Mutating a minibinder against a bacterial WD40 repeat protein

The target is a bacterial WD40 repeat domain-containing protein, with this sequence: MGIYGVLSANFSPNGQTIVSTSHDNTLKLWNLNGQCLHTFTGHSIGVLSANFSPDGQTIISASHDNTLKLWNLNGQCLHTFTGHSNLVQSANFSPDGQTIIST

The starting minibinder is: SPGSEQAKALFRILADEPGGEEALARALVNYLRRQADRLSPEDRQALEEFYEALERGEDFRPYLERFLRIAFSQ

Predicted structure:
């Protein structure tokens, strides 16, 4: 059930790239020409959502593995947020980029 | 315009995956909502209808085609 394909996508603030998430436990960063610039690995279960920071320099992801991960655009996981007792369905940055909001 | 043709290429690649077309449509709505001050009142209303079509599981493709042109026609 739903183990294929894209779960979510979001444009970067300047509209020049898009981040997509997948049941294959990855995120992918794309340019508008359809080239995959990076594949982000590290989540152990499907990635439900990903969003850019307001400055476009980082991505926050939420996964069925009950974690959030913060990534730079070079594909490195900068931090893993744990401690969630229920499935995390989405994560985003506050408008000033200083906090992360999960639901 | 080059932005419009580029966006079509990306949509073809991702939309061929299950769930990809809807995910891209939602991404476009979210992106354009952040730029709503640059849209006409008519386009703002249509954007809300686009969002509503997505939420109700209705045919969103006419909105998707319209808003791809708006977002990337330069």
């Amino acid at each position: 059930m739903g183990i294929y394909g894209v779960l979510s996508a979001n444009f970067s603030p300047n509209g020049q790239t898009i981040v997509s998430t997948s049941h294959d436990n990855t995120l992918k960063l794309w340019n508008l020409n359809g080239q995959c610039l990076h594949t982000f690995t590290g989540h152990s279960i499907g990635v439900l959502s990903a969003n850019f920071s307001p400055d476009g320099q980082t991505i926050i992801s939420a996964s069925h593995d009950n974690t959030l991960k913060l990534w730079n655009l070079n594909g490195q996981c900068l931090h893993t947020f744990t401690g969630h007792s229920n499935l995390v369905q989405s994560a985003n940055f506050s408008p000033d980029g200083q906090t992360i909001i999960s639901t | 315009s080059p932005g419009s043709e580029q966006a079509k290429a990306l949509f073809r690649i991702l939309a061929d995956e299950p769930g990809g077309e809807e995910a891209l449509a939602r991404a476009l709505v979210n992106y354009l909502r952040r730029q709503a001050d640059r849209l006409s009142p008519e386009d703002r209303q249509a954007l809300e209808e686009f969002y509503e079509a997505l939420e109700r599981g209705e045919d969103f493709r006419p909105y998707l085609e319209r808003f791809l042109r708006i977002a990337f026609s330069q």

All structures and binding effects described here are computed, and none has been measured.

Round 1. Do the binder mutations F11Y and I13T strengthen its hold on the target?

Prediction: No, binding stays roughly where it was. Both sit in helix 1, and position 11 makes no lasting contact before or after. Like isoleucine, threonine at 13 rests against target W30 and G34, and its hydroxyl allows a new hydrogen bond to the G34 backbone. Binder Q6, however, loses its hydrogen bond to target N33, and other contacts shift, so gains and losses may cancel. The starting design remains the incumbent, the best design so far, on which each round builds.

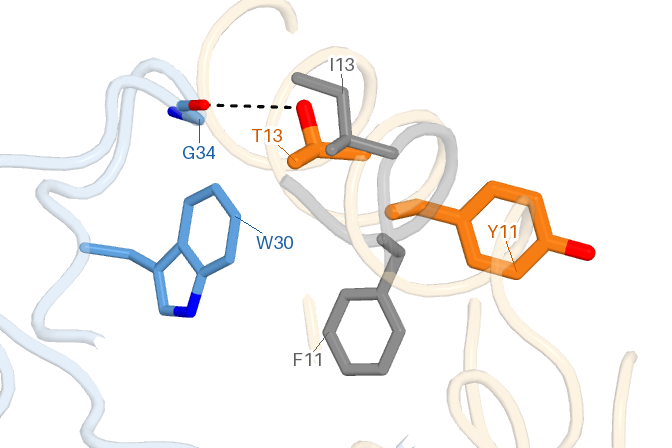
Binder mutations I13T and F11Y with target W30 and G34, showing old side chains in gray, new ones in orange and target residues in blue. These views use one predicted model apiece and draw its polar contacts as dashes; the discussion ignores those that don't recur across predictions.

Round 2. Would you expect E17D and F72Q to destabilise the binder–target complex?

Prediction: Yes, it is likely to be severely destabilised, and no reliable binding mode emerges. Binder E17, in the loop after helix 1, lay against target V6, and aspartate has less reach. Binder F72, in helix 4, covered target F11 and L32, a greasy surface that polar glutamine should suit poorly. Either change could be responsible, and neither is kept.

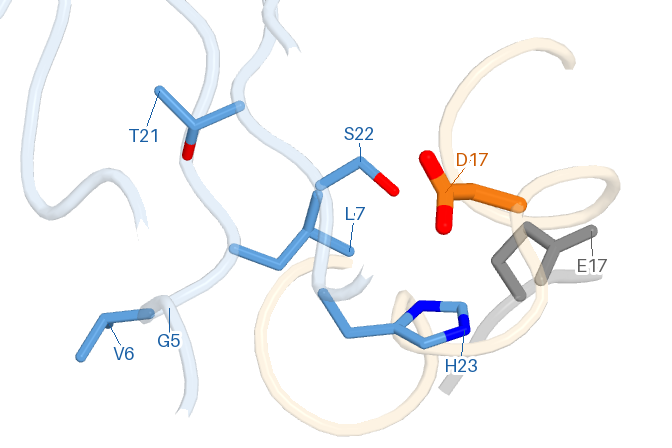
Binder E17D with target G5, V6, L7, T21, S22 and H23.

Round 3. Would the binder bind better or worse after I13T and F60Y?

Prediction: Neither, it should be similar. The smaller threonine at 13 keeps target W30 but lets go of G34, while binder A9 picks up target N33. Position 60, in helix 4, has no consistent contact with the target as phenylalanine or tyrosine. The rim of W30 seems to accept threonine about as readily as isoleucine. The incumbent stands.

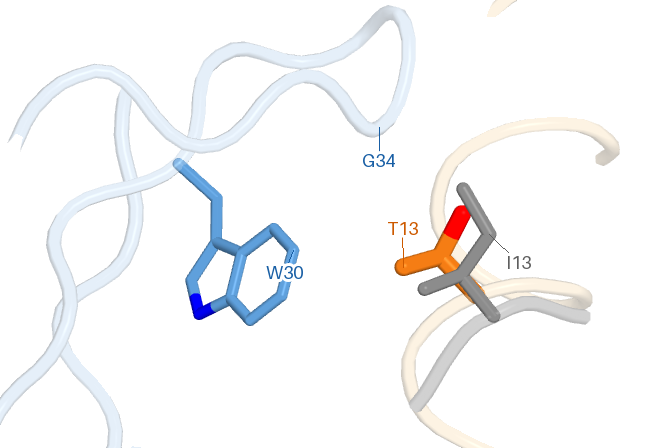
Binder I13T beside target W30 and G34.

Round 4. Any binding penalty from E17F and A27I?

Prediction: Yes, a heavy one, with no dependable placement on the target. Binder A27, in helix 2, lay against the target strand at A9, N10 and F11. An alanine that close probably leaves little room for branched isoleucine. Phenylalanine at 17 also puts a rigid ring where a flexible chain met target V6, so the blame cannot be assigned. Both are dropped.

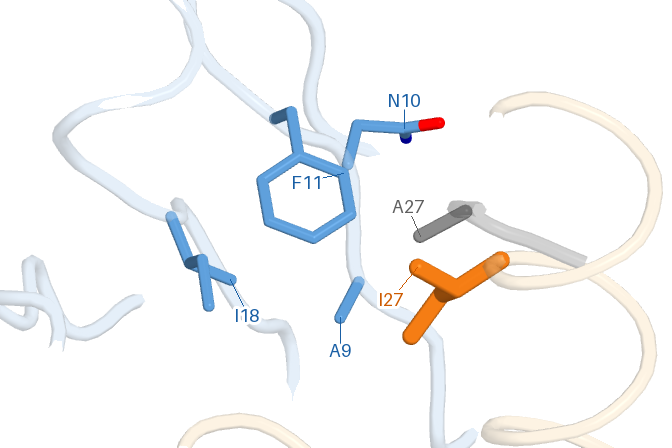
Binder A27I with target A9, N10, F11 and I18.

Round 5. Is it true that A23R and Y31L would leave binding unaffected?

Prediction: No, binding would drop sharply, and the model finds no convincing complex. Both positions are in helix 2. Binder A23 sat against target S8, where a long arginine may not fit. Binder Y31 lay across target F11 and G15, and leucine lacks its reach and flat aromatic face. Crowding, lost coverage or both could explain the result. The incumbent is unchanged.

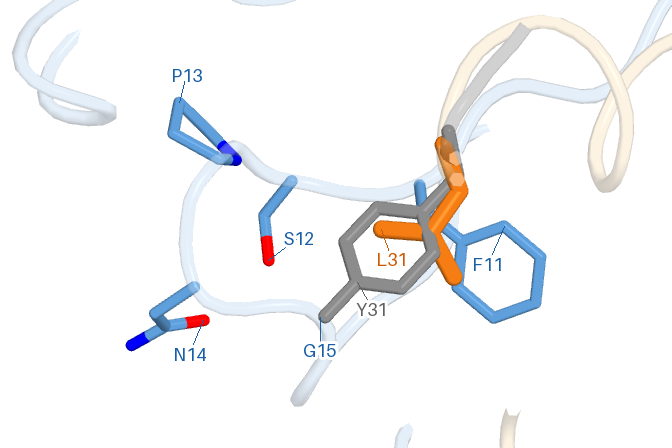
Binder Y31L with target F11, S12, P13, N14 and G15.

Round 6. True or false: S4V and I13T would boost the binder's affinity for the target.

Prediction: True, computed affinity goes up. Threonine at 13 again keeps target W30 and gives up G34, and binder L10 gains a backbone-to-backbone hydrogen bond with target L32. Position 4, early in helix 1, has no lasting contact as serine or valine. Since I13T brought no gain with its earlier partners, S4V or the pairing may matter, perhaps by changing how the helix settles. This variant becomes the incumbent.

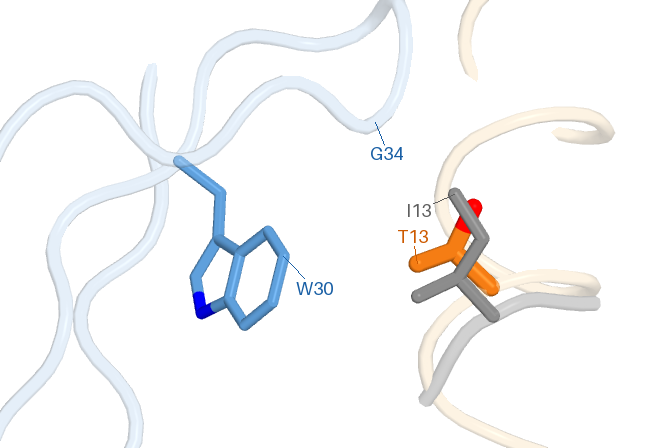
Binder I13T with target W30 and G34.

Round 7. Do G20D and A27S strengthen how the binder holds onto the target?

Prediction: No, binding gets much weaker, and no trustworthy pose is found. Binder G20, in helix 2, only grazed target V6, and aspartate brings bulk and charge beside that nonpolar residue. Binder A27 rested on target A9 and F11, where a serine hydroxyl might be buried without a partner. Together with round 4, this suggests that 27 needs to be both small and nonpolar, though neither round isolates it. Both mutations are discarded.

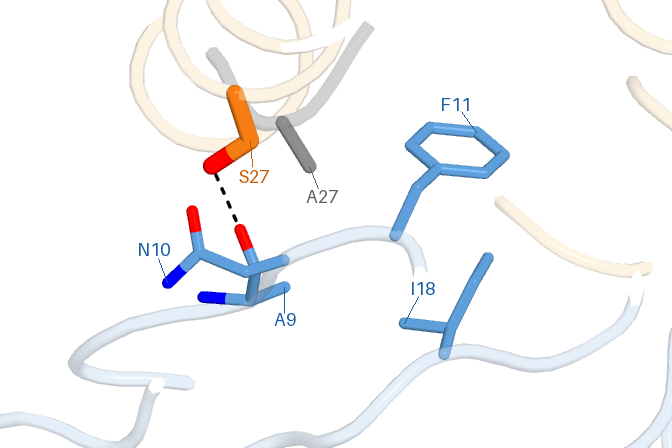
Binder A27S with target A9, N10, F11 and I18.

Round 8. Would you expect E17R, E49R and L54I to destabilise the complex?

Prediction: No, the complex is likely stabilised. Arginine at binder 17 keeps the contact with target V6 and also reaches W30. Its long, flexible chain and flat, positively charged tip are well suited to lying against tryptophan, a combination that aspartate and phenylalanine lack. Positions 49 and 54, in helix 3, make no regular contact before or after. E17R is thus the most visible explanation, but the others could help indirectly. All three enter the incumbent.

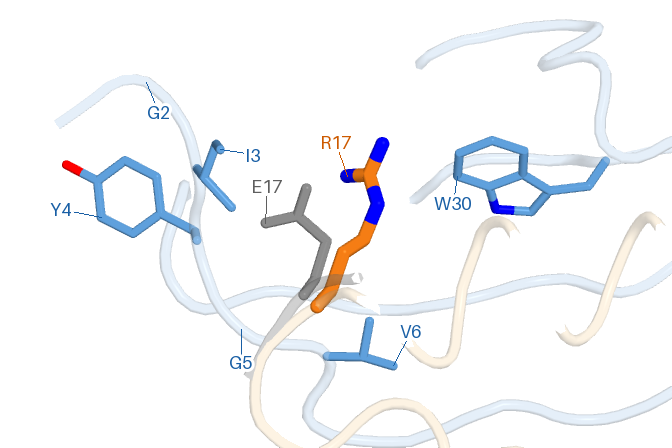
Binder E17R with target G2, I3, Y4, G5, V6 and W30.

Round 9. Would the binder bind better or worse after L28N and Q35R?

Prediction: Far worse, apparently, with no well-defined complex. In helix 2, binder L28 only brushed target F11, and Q35 had no lasting contact. Those contacts hardly explain so large a loss. Leucine may support the binder's own core, whereas asparagine is polar and forms helices poorly, but Q35R cannot be cleared. Neither is retained.

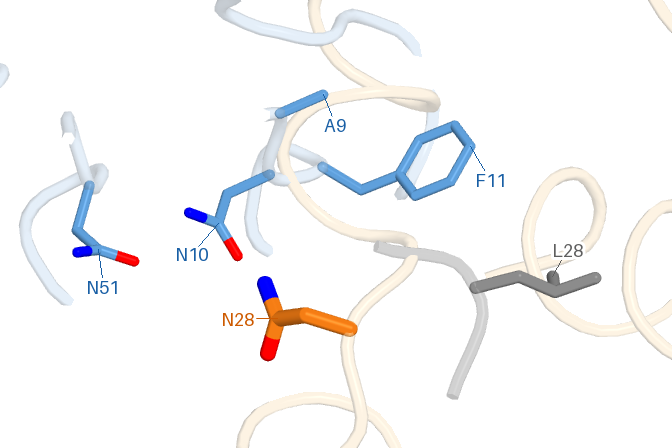
Binder L28N, with the variant superimposed on the earlier design's pose, near target A9, N10, F11 and N51.

Round 10. Any binding penalty from L10I, T13I and L24M?

Prediction: None, and no bonus either. Isoleucine at binder 10 meets the same target residues as leucine did, I18, W30, L32 and G34, although the backbone hydrogen bond to L32 goes. Restoring isoleucine at 13 regains target G34, and methionine at 24, in helix 2, settles onto target I18, which leucine only skimmed. Elsewhere, binder L14 gains target S20 and binder A9 loses target N33. This hydrophobic patch seems to tolerate aliphatic side chains of similar size. The incumbent stays.

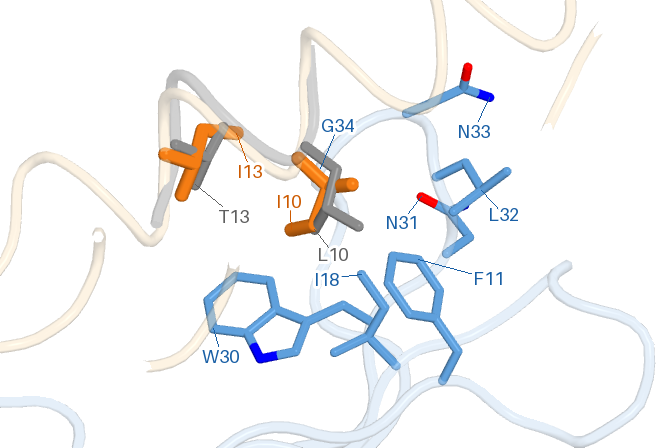
Binder L10I and T13I with target F11, I18, W30, N31, L32, N33 and G34.

Round 11. Is it true that A9P, T13S and G20S would leave binding unaffected?

Prediction: No, binding would fall steeply. Proline at binder 9 still touches target N33, but it lacks the amide hydrogen a helix needs and may distort helix 1. Consistent with that, binder Q6 loses its hydrogen bond to N33. Serine at 13 hydrogen-bonds to the target G34 backbone but leaves W30, which both threonine and isoleucine touched. Serine at 20 makes fuller contact with target V6. The new contacts apparently fail to compensate, and all three mutations are set aside.

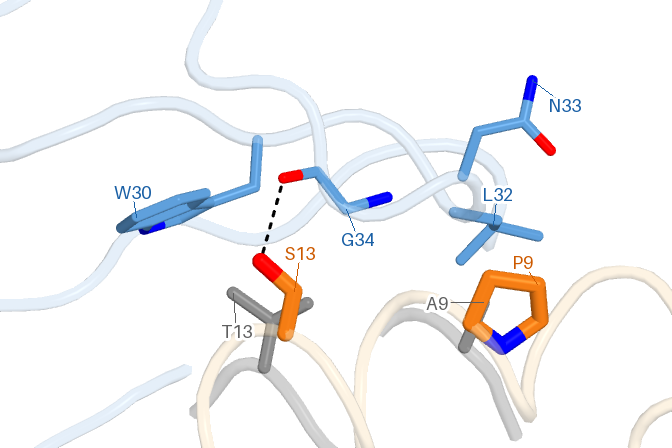
Binder A9P and T13S with target W30, L32, N33 and G34.

Round 12. True or false: A7F and F72L would boost the binder's affinity.

Prediction: False; modelled affinity goes down. Binder F72 spanned target F11, G15 and L32, whereas leucine just grazes L32. In helix 1, alanine at 7 was in marginal contact with target L32. Phenylalanine there reaches target F11, and its backbone bonds to L32, while binder L10 loses its own backbone bond to that residue. A ring at 7 seemingly cannot replace the one at 72, in keeping with the loss in round 2. The incumbent holds.

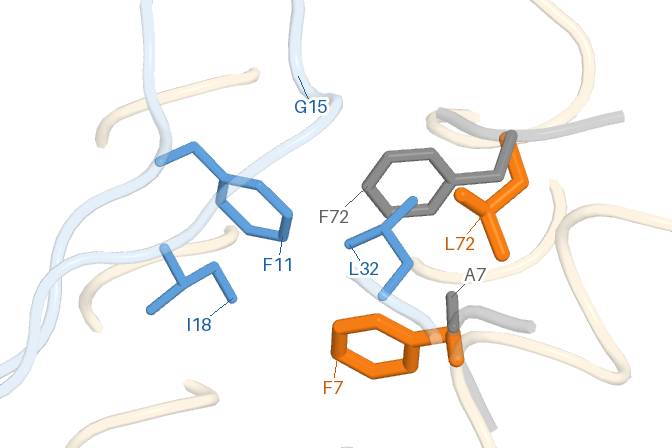
Binder F72L and A7F with target F11, G15, I18 and L32.

Round 13. Do L10H and R34Q strengthen the binder's grip on the target?

Prediction: No, binding gets far weaker. Histidine at binder 10 hydrogen-bonds to the target L32 backbone and touches L32 and N33, but abandons I18, W30 and G34. A polar ring probably serves this hydrophobic patch less well than leucine or isoleucine. In helix 2, R34Q removes a hydrogen bond to the backbone of target F11, and binder R17 also slips off target W30. Both mutations may contribute, and neither is carried forward.

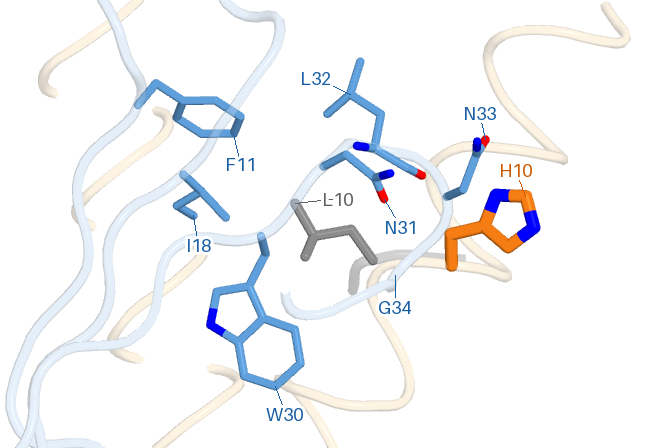
Binder L10H with target F11, I18, W30, N31, L32, N33 and G34.

Round 14. Would you expect L10Y, L14V and L28W to destabilise the complex?

Prediction: Yes, probably to a large degree, as no credible docked arrangement appears. Tyrosine may be too bulky and polar for the place binder L10 filled among target I18, W30, L32 and G34. Valine shortens binder 14, which leaned on target W30 from helix 1. Tryptophan greatly enlarges binder 28, previously at the edge of target F11. Any of these could spoil the fit, and the incumbent remains.

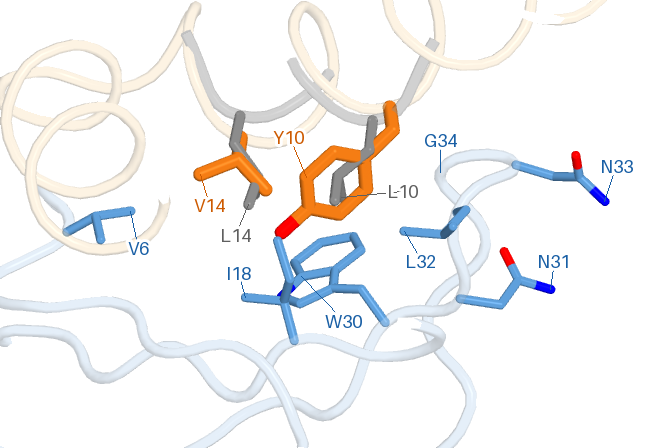
Binder L10Y and L14V with target V6, I18, W30, N31, L32, N33 and G34.

Round 15. Would the binder bind better or worse after F11Y and L28Q?

Prediction: Worse, apparently. At binder 11, tyrosine presses against target F11, which phenylalanine only brushed. Glutamine at binder 28 touches that same target ring as lightly as leucine did, so the contacts do not explain the decline. F11Y was part of a neutral pair in round 1, while every replacement of L28 has accompanied a loss, which points tentatively to L28Q. Neither is kept.

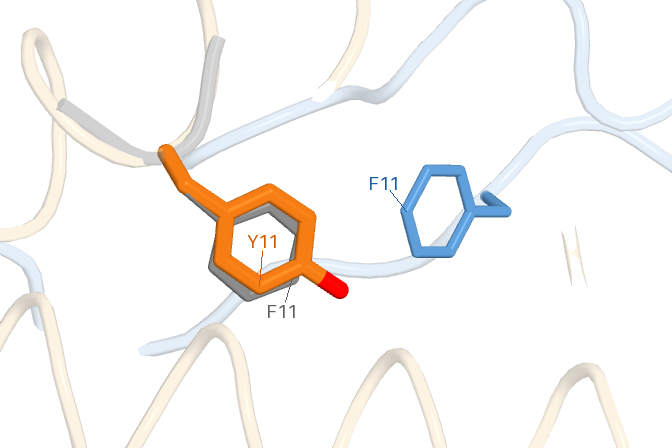
Binder F11Y beside target F11.

Round 16. Any binding penalty from K8F and F11Y?

Prediction: None; it's a bonus. Binder 8, in helix 1, has no lasting contact as lysine or phenylalanine, and tyrosine at 11 gives up the faint touch on target F11. The gains lie elsewhere: binder Q6 settles against target N33, binder T13 against target G34, and binder L24 against target F11. The mutations may act by adjusting how the helices sit. Since F11Y also appeared in neutral and losing variants, K8F or the combination is the likelier cause. Both join the incumbent.

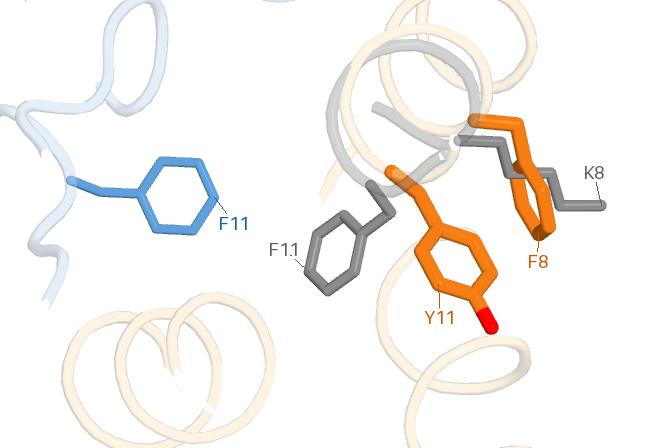
Binder F11Y and K8F with target F11.

The design from round 16 is the overall best and is predicted to bind far better than the start. It carries S4V, K8F, F11Y, I13T, E17R, E49R and L54I, and its interface is modelled with confidence.

Its sequence is: SPGVEQAFALYRTLADRPGGEEALARALVNYLRRQADRLSPEDRQALERFYEAIERGEDFRPYLERFLRIAFSQ

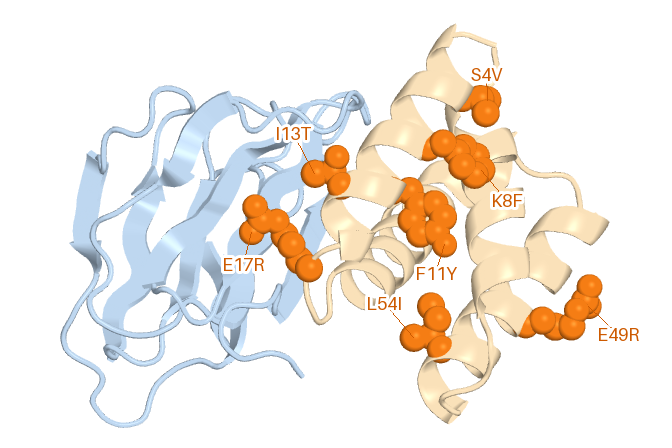
The whole final complex, with the target in pale blue, the binder in pale orange and side chains that differ from the start as orange spheres.

What, then, does this target want from a binder? Because mutations came in groups, the preferences at single positions are inferences. The predictions favor hydrophobic coverage of target F11, I18, W30 and L32, anchored by leucine or isoleucine at binder 10. Around target W30, they favor leucine at binder 14, threonine or isoleucine at 13, and a long arginine at 17 that also meets target V6. The modelled interface is edged by hydrogen bonds from binder Q6 to target N33, and from the backbones of binder L10 and P18 to those of target L32 and V6.

Along helix 2, the predictions favor glycine at 20, small alanines at 23 and 27 against the target strand, leucine or methionine at 24, leucine at 28 and arginine at 34. Aromatic rings at binder 31 and 72 cover target F11. The predictions disfavor proline within helix 1, bulk or polarity at 27 and 28, polar rings at 10, and the loss of either ring at 31 or 72. A new hydrogen bond does not appear to make up for lost hydrophobic packing.